A Minibinder for a YbhB/YbcL Family Protein

A protein surface that mixes hydrophobic side chains with exposed backbone poses a double problem. A partner must cover the nonpolar patches, yet every polar group it buries gives up water and needs a hydrogen bond in return. The site considered here, on a YbhB/YbcL family Raf kinase inhibitor-like protein from Bacillota, is of this kind: it is built largely from loops, with prolines and aromatic rings among its charged and polar groups.

Target sequence: MKINVSTENGYLPAKYSKFAEEKYQYKGNPCISFPIEFIDISGKVRSIAITFLDHDAIPLCGFTWIHWLVCNIPANINCLPENISVDNSLNVVQGQNSFASPYVGETDSNITNRYAGPTPPDKEHEYTLKVYGLDKKLDLKQGYFMNDFYKAINGHVVESDELKILAHS

Starting binder, 85 residues: DEISEELEELFEEAMEEIAEYRKNNPNANGDDEEFAELIRKAFSIARRFLRAAMRYFRENGDDESDEALERALKAMRRLLKLFPI

A model of the two together, with the target as the first chain:
């Protein structure tokens, strides 16, 4: 399996990140998730999951920033559509991003349990998109934690692919 | 303790510098290197404040050291709300 994301010279388009127009924001956060293409999905894959992380956040706040967690994406599609995080026409399950942490204290699940677009404050950051083809659907619920995700996929990863995506500061 | 109090004062000074810069440069973002350095400075001070307050609390465990830790956590929260990643 290979993944593809449409970028502008390696950068995530403004619609999905810091300079999004107000109509693409929720309470000041870029909320429109970008589409993802899945190419040559193995016949052994039963569900697809993703992590979208910022390791360049570590020098700022001490931790990797979790921007998006998704599981139970159907394996019979070749494109995760734009805005699936809000629209959720595929009934995917979404985990908690880092806005839920005690350091931010966000309690609105429309922020904490969805795609939170990159808004790097100090320089462009490199965001890591990783996609997992799994041999089963996961028994996780909305708002799951990343540590429980890693436990759930252990021994079930058929294939994976990874992209590094820049976001303008 | 004296170290955590000094770092708290430095943090407030850093936040005032950011506010003054933004007042004079209302469209400043992370591609403005001077503004970016002010943001990095504030995060660095907040991390140092948190480290000092954690040590103070670990060594003493009293109400005063607990309050210092709470203020250090609040400083980091303020930065992450104003400058999300």
């Amino acid at each position: 399996m290979k993944i593809n994301v449409s970028t502008e010279n390696g950068y995530l388009p403004a619609k999905y990140s810091k300079f999004a127009e107000e109509k693409y924001q929720y309470k000041g956060n870029p909320c429109i998730s970008f589409p993802i293409e899945f190419i040559d999905i193995s016949g052994k894959v039963r569900s697809i999951a993703i992590t979208f992380l910022d390791h360049d956040a570590i020098p700022l706040c001490g931790f990797t920033w979790i921007h998006w967690l998704v599981c139970n994406i159907p394996a019979n599609i070749n494109c995760l559509p734009e805005n699936i995080s809000v629209d959720n026409s595929l009934n995917v399950v979404q985990g908690q991003n880092s806005f839920a942490s005690p350091y931010v204290g966000e309690t609105d699940s429309n922020i904490t349990n969805r795609y939170a677009g990159p808004t790097p404050p100090d320089k462009e950051h490199e965001y890591t998109l990783k996609v997992y083809g799994l041999d089963k659907k996961l028994d996780l619920k909305q708002g799951y934690f990343m540590n429980d995700f890693y436990k759930a996929i252990n021994g079930h990863v058929v294939e994976s692919d990874e992209l590094k995506i820049l976001a303008h500061s | 303790d004296e170290i955590s109090e000094e770092l708290e004062e430095l943090f407030e000074e850093a936040m005032e510098e950011i506010a003054e810069y933004r007042k004079n440069n209302p469209n400043a973002n992370g591609d403005d290197e001077e503004f970016a350095e002010l943001i990095r400075k504030a995060f660095s001070i907040a991390r140092r404040f948190l480290r000092a307050a954690m040590r103070y609390f670990r060594e003493n465990g009293d109400d005063e050291s607990d309050e210092a830790l709470e203020r250090a956590l609040k400083a980091m929260r303020r930065l992450l709300k104003l400058f999300p990643i």

Every structure here is a model, and every effect on binding is predicted from such models rather than measured. The binder meets the target through its second and third helices, the loop before the second helix, and its C-terminal tail. Each round makes one replacement in the incumbent, the best design so far, and compares the result with it.

Round 1. F43K replaces Phe43, on the binder's second helix, where the ring rests against the target's Leu60. The predicted verdict is strongly detrimental, and the starting design remains the incumbent. The model finds no reliable placement for this variant, so its contacts cannot be described. A plausible reading is that a flexible, charged side chain is a poor substitute for a ring beside a leucine.

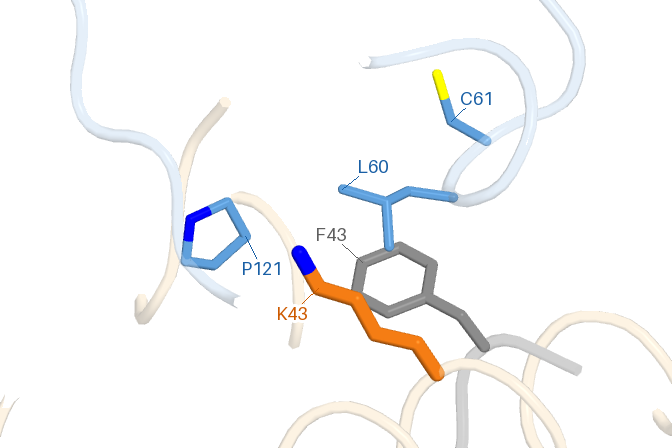
F43K near the target's Leu60, Cys61 and Pro121, with the old side chain in gray, the new one in orange and the target's residues in blue. Only one of the repeated predictions is pictured each time, with dashes for its possible hydrogen bonds; the description keeps to bonds found in a majority of the models.

Round 2. L80N replaces Leu80, on the third helix, which lies against the target's Trp65 and Val104. The direction of predicted binding is upward, and the variant becomes the incumbent. Asn80 keeps both contacts and adds a hydrogen bond to the backbone of the target's Tyr103. Elsewhere, the binder's Phe43, Leu50 and Ile85 pick up the target's Cys61, Tyr103 and Pro121, respectively, while its Lys81 eases away from Val104. The likely advantage is that an amide of roughly leucine's size can fill the same space and also satisfy a backbone group, which a hydrocarbon cannot do.

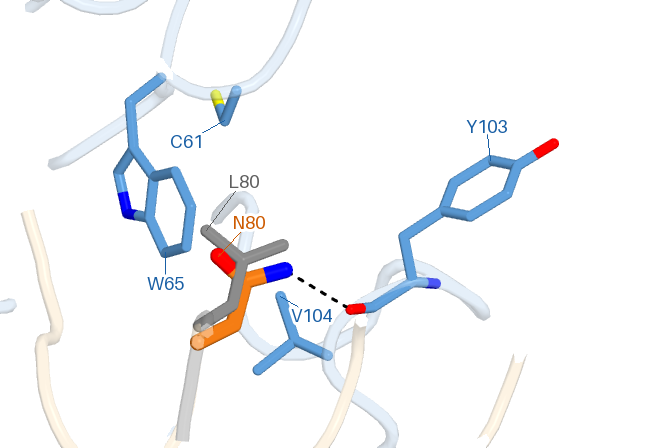
L80N with the target's Cys61, Trp65, Tyr103 and Val104.

Round 3. R77Q replaces Arg77, on the third helix, which hydrogen-bonds to the backbone of the target's Pro102 and lies along Tyr103 and Val104. With this replacement on the binder, predicted binding is essentially flat against the incumbent, which stays. Gln77 reproduces all three interactions, and the binder's Arg47 gains a contact with the target's Cys61. The position seems to use a long side chain with a hydrogen-bond donor, without needing a positive charge.

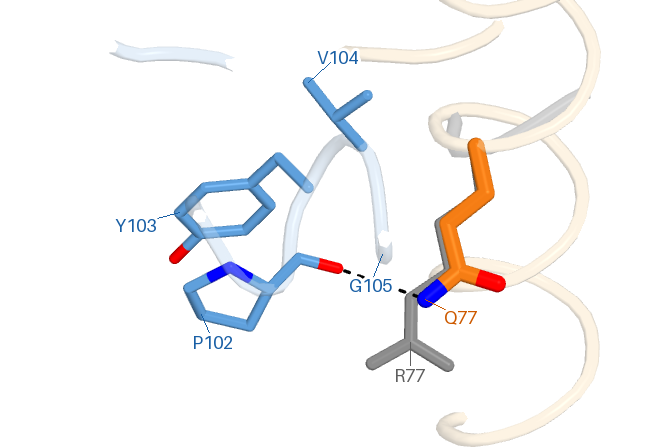
R77Q beside the target's Pro102, Tyr103, Val104 and Gly105.

Round 4. K81Y replaces Lys81, on the third helix, which only grazes the target's Val104 and Gly105. What the replacement does, in the model, is reduce binding, and it is set aside. Tyr81 makes no lasting contact with the target, so the ring brings no new packing. The loss of so faint a contact does not by itself explain the decline.

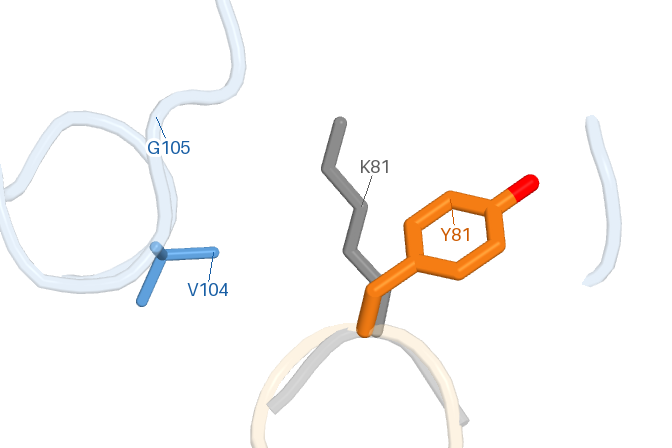
K81Y with the target's Val104 and Gly105.

Round 5. F43K is tried again, now in the Asn80 background, where the binder's Phe43 touches both Leu60 and Cys61 of the target. The replacement is predicted to hurt binding, and the incumbent stands. Lys43 reaches Leu60 but not Cys61. The binder's Asn80 also loses the target's Trp65 and its Ile85 loses Pro121, while its Met76 and Ile85 gain Tyr103 and Asp54, respectively. Lysine's methylene groups can lean on a leucine, but they probably cover this nonpolar patch less well than a broad ring.

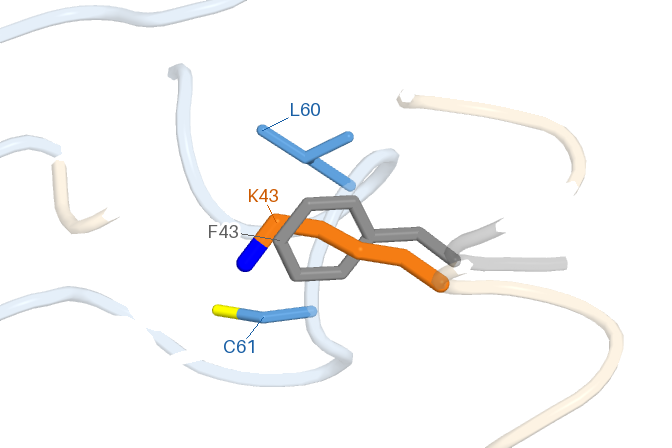
F43K against the target's Leu60 and Cys61.

Round 6. A36D replaces Ala36, on the second helix, whose methyl group sits against the target's Asp122. With aspartate here, the binder is expected to bind far less avidly, and the replacement is dropped. Asp36 still touches Asp122, and the binder's Arg47 gains the target's Cys61, but the main-chain hydrogen bond between the binder's Asp31 and the target's Ser169 disappears. Repulsion between neighboring carboxylates may contribute, as may the extra bulk in a space that a methyl group occupied.

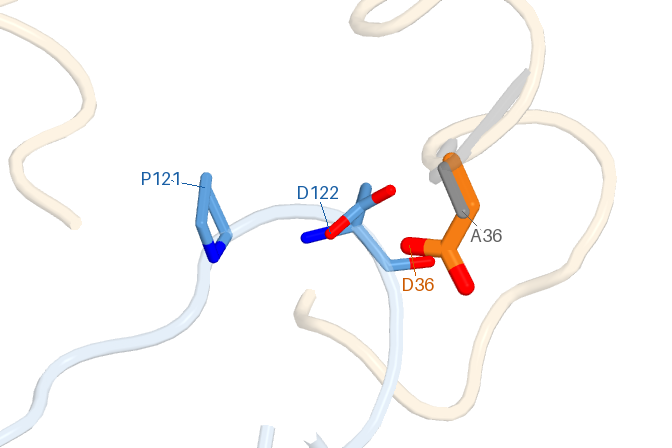
A36D next to the target's Pro121 and Asp122.

Round 7. A36L puts an uncharged, branched side chain in place of the same alanine, which faces the target's Asp122. The computed verdict is heavily detrimental, and Ala36 stays. Leu36 touches Asp122, and the binder's Arg47 gains packing on the target's Leu60. However, the bond from the binder's Asp31 to Ser169 is again lost, together with the salt bridge from its Arg40 to Asp122. Since a neutral residue also fares badly, charge cannot be the whole explanation; crowding that displaces the neighboring polar contacts fits both results.

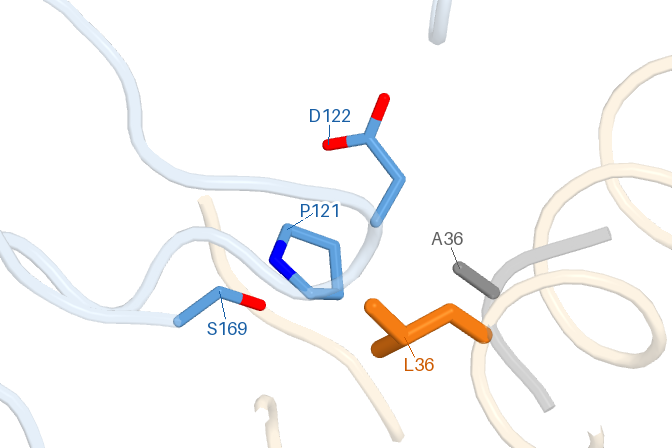
A36L with the target's Pro121, Asp122 and Ser169.

Round 8. I85P replaces the binder's last residue. Ile85 packs against the target's Ala57, Leu60, Cys61, Trp65 and Pro121, and its backbone hydrogen-bonds to the main chain of Thr119 and to Tyr127. Predicted binding moves upward, and the variant, carrying Asn80 and Pro85, becomes the incumbent. Pro85 keeps both hydrogen bonds but packs only against Ala57 and Trp65. Nearby, the binder's Pro84 gains the target's Trp65, and its Lys81 regains Val104. Proline's ring restricts the backbone, so it may hold the tail in a shape suited to these bonds, a benefit that could outweigh the lost packing.

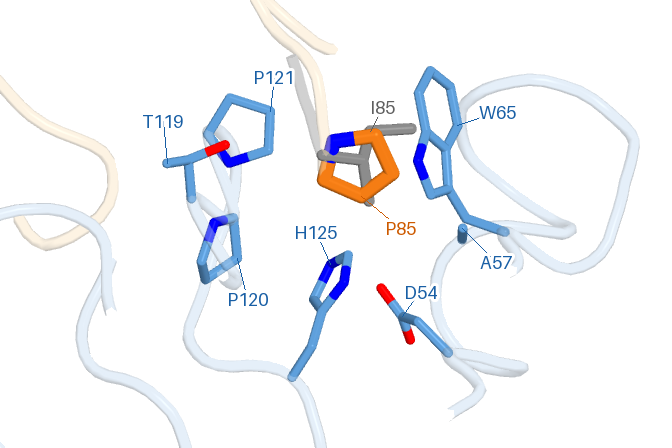
I85P among the target's Asp54, Ala57, Trp65, Thr119, Pro120, Pro121 and His125.

Round 9. F43Y adds a hydroxyl to the binder's ring that covers the target's Leu60 and Cys61. Modelled binding is about level with the incumbent, so Phe43 is retained. Tyr43 makes the same two contacts, with no new hydrogen bond. Taken with the lysine results, this suggests that the aromatic face does the work and that the hydroxyl is merely tolerated.

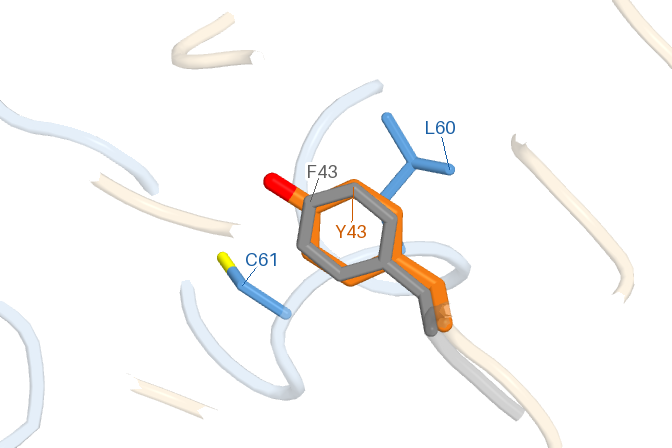
F43Y against the target's Leu60 and Cys61.

Round 10. R77Q is repeated in the design bearing Pro85, where the binder's Arg77 still bonds to the backbone of the target's Pro102 and packs along Tyr103 and Val104. Its predicted effect is to leave binding much as it was, and Arg77 remains. Glutamine again preserves every one of these interactions. Agreement in two backgrounds strengthens the inference that reach and hydrogen bonding matter here more than charge.

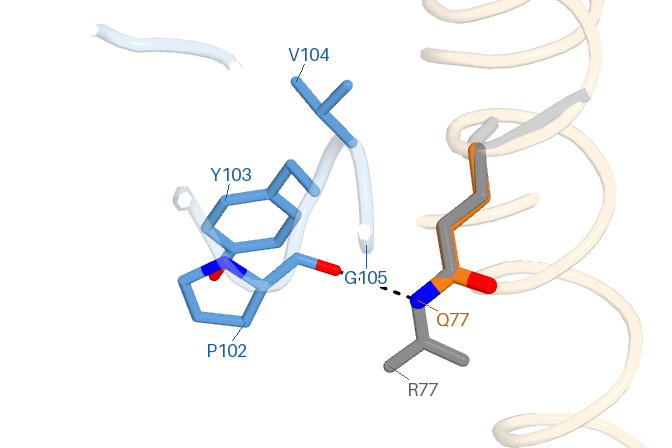
R77Q alongside the target's loop from Pro102 to Gly105.

Round 11. Consider A36Y, which sets an aromatic ring where the binder's Ala36 meets the target's Asp122. It is predicted to hurt binding and is not carried forward. Tyr36 touches the target's Asp122, Lys123 and Ser169, and hydrogen-bonds to the backbone of Ser169. Yet the binder's Asp31 loses its own bond to Ser169, and its Asn29 leaves the target's Phe19. All three larger residues tried at position 36 break the Asp31 bond, which suggests that bulk here pushes the binder's loop out of place. Tyrosine's new contacts may repay part of that cost.

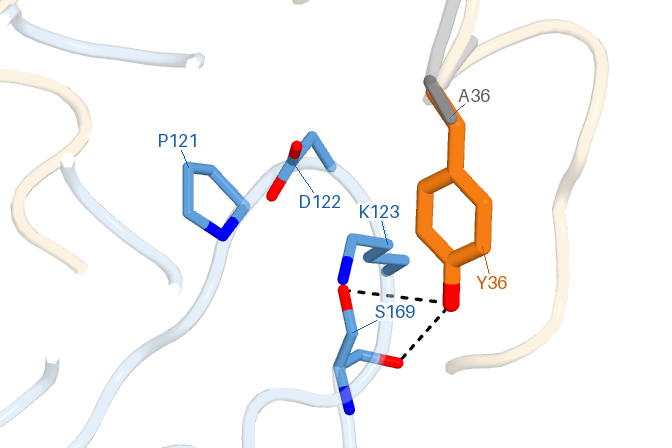
A36Y with the target's Pro121, Asp122, Lys123 and Ser169.

Round 12. P84I replaces Pro84, in the binder's tail, which packs against the target's Trp65 and Phe99 and hydrogen-bonds through its backbone to Thr119. The variant is expected to bind less avidly, so the proline stays. Ile84 keeps all of these interactions, but the binder's Asn80 loses its contact with Trp65. The local contacts say little about the decline; a more flexible tail that seats the end of the third helix less well is one possibility.

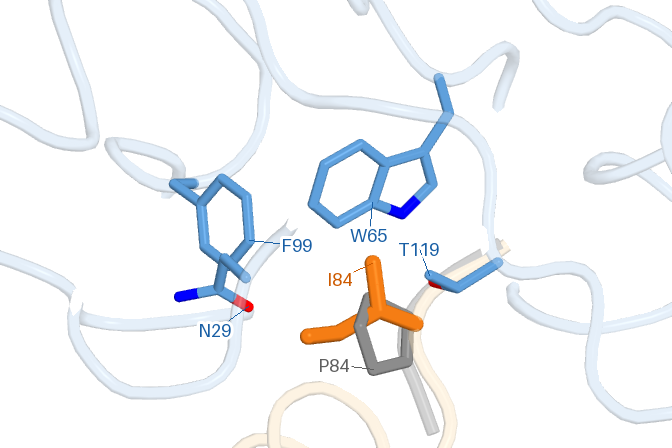
P84I with the target's Asn29, Trp65, Phe99 and Thr119.

Round 13. I3L replaces Ile3, on the binder's first helix, which has no persistent contact with the target. The predicted verdict is inconsequential, and the incumbent is unchanged. Leu3 likewise stays clear of the target. Exchanging one hydrophobic isomer for another away from the interface presumably leaves the binding surface undisturbed.

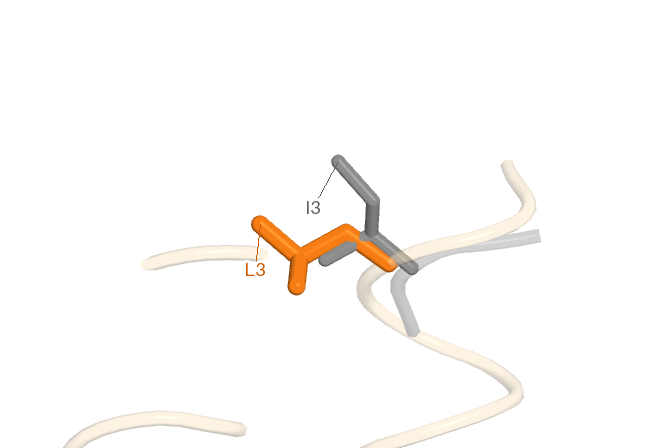
I3L, with no target residue close enough to be drawn.

Round 14. N29E replaces Asn29, in the loop before the second helix, which in the incumbent hydrogen-bonds to the target's Lys18 and rests on Phe19. Predicted binding shows no clear movement either way, and Asn29 is kept. Glu29 turns the hydrogen bond into a salt bridge and maintains the Phe19 contact. The added attraction is perhaps offset by the cost of drawing two charged groups away from water.

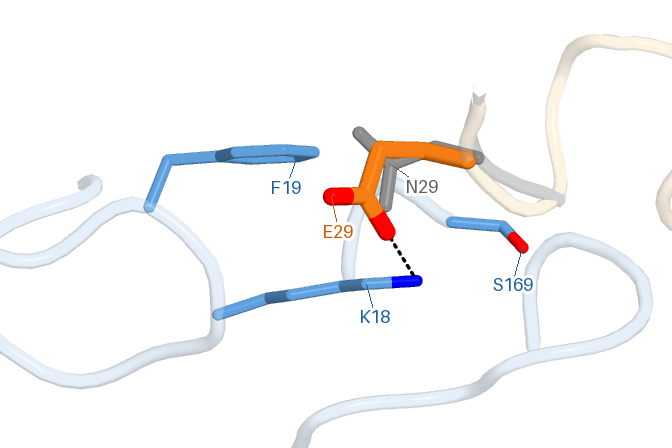
N29E with the target's Lys18, Phe19 and Ser169.

Round 15. P85L replaces the binder's terminal proline, which packs against the target's Ala57 and Trp65 and bonds through its backbone to Thr119 and Tyr127. Modelled binding is down relative to the incumbent, which is retained. Leu85 keeps these interactions and adds the target's Cys61 and Pro121, while the binder's Lys81 gains Gly105. Leucine and isoleucine both touch more of the target than proline does, yet both fare worse, so compactness or backbone restraint probably counts for more here than wider packing.

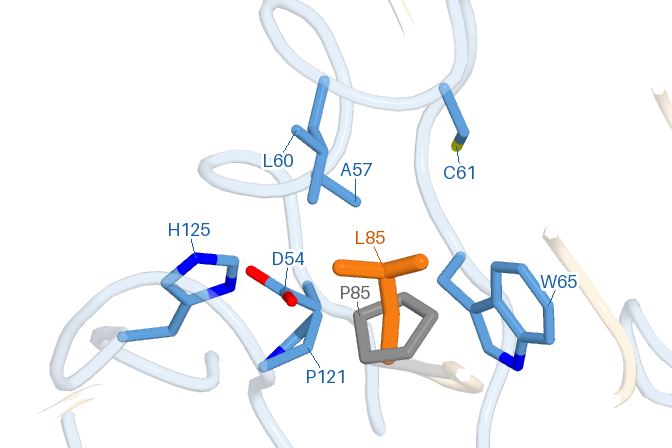
P85L among the target's Asp54, Ala57, Leu60, Cys61, Trp65, Pro121 and His125.

The best design overall is that of round 8, which differs from the start by L80N and I85P. It is predicted to bind far better than the starting design, and its interface is modelled with confidence.

Final binder: DEISEELEELFEEAMEEIAEYRKNNPNANGDDEEFAELIRKAFSIARRFLRAAMRYFRENGDDESDEALERALKAMRRLNKLFPP

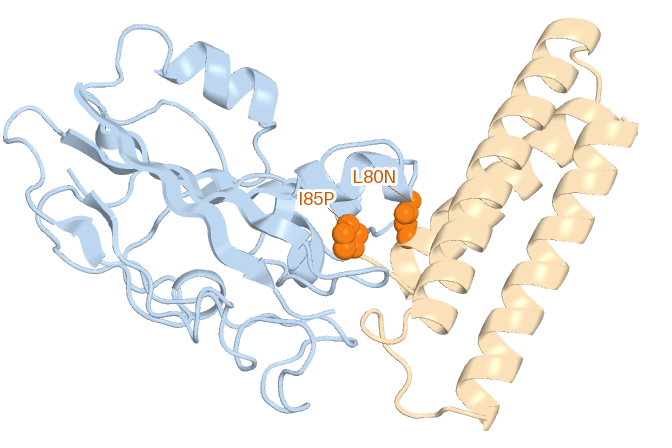
The whole final complex, with the target in pale blue, the binder in pale orange and the side chains that differ from the start as orange spheres.

For this target, the predictions favor a binder that pairs close packing with hydrogen bonds to exposed backbone. In the binder's tail, they favor prolines at 84 and 85, packed around the target's Trp65 and bonded to Thr119 and Tyr127. Position 80 suits a short amide that reaches the backbone of the target's Tyr103, and position 77 takes arginine or glutamine to reach that of Pro102. Position 43 calls for an aromatic ring over the target's Leu60 and Cys61, while position 29 accepts asparagine or glutamate beside its Lys18. The binder's Arg40 and Arg47 also bond to the target's backbone, though neither is tested by replacement. Position 36 is best kept as small as alanine, preserving the bond from the binder's Asp31 to the target's Ser169. The predictions argue against bulk at 36, lysine at 43, tyrosine at 81 and branched aliphatic residues in place of the two prolines, even where a larger side chain touches more of the target.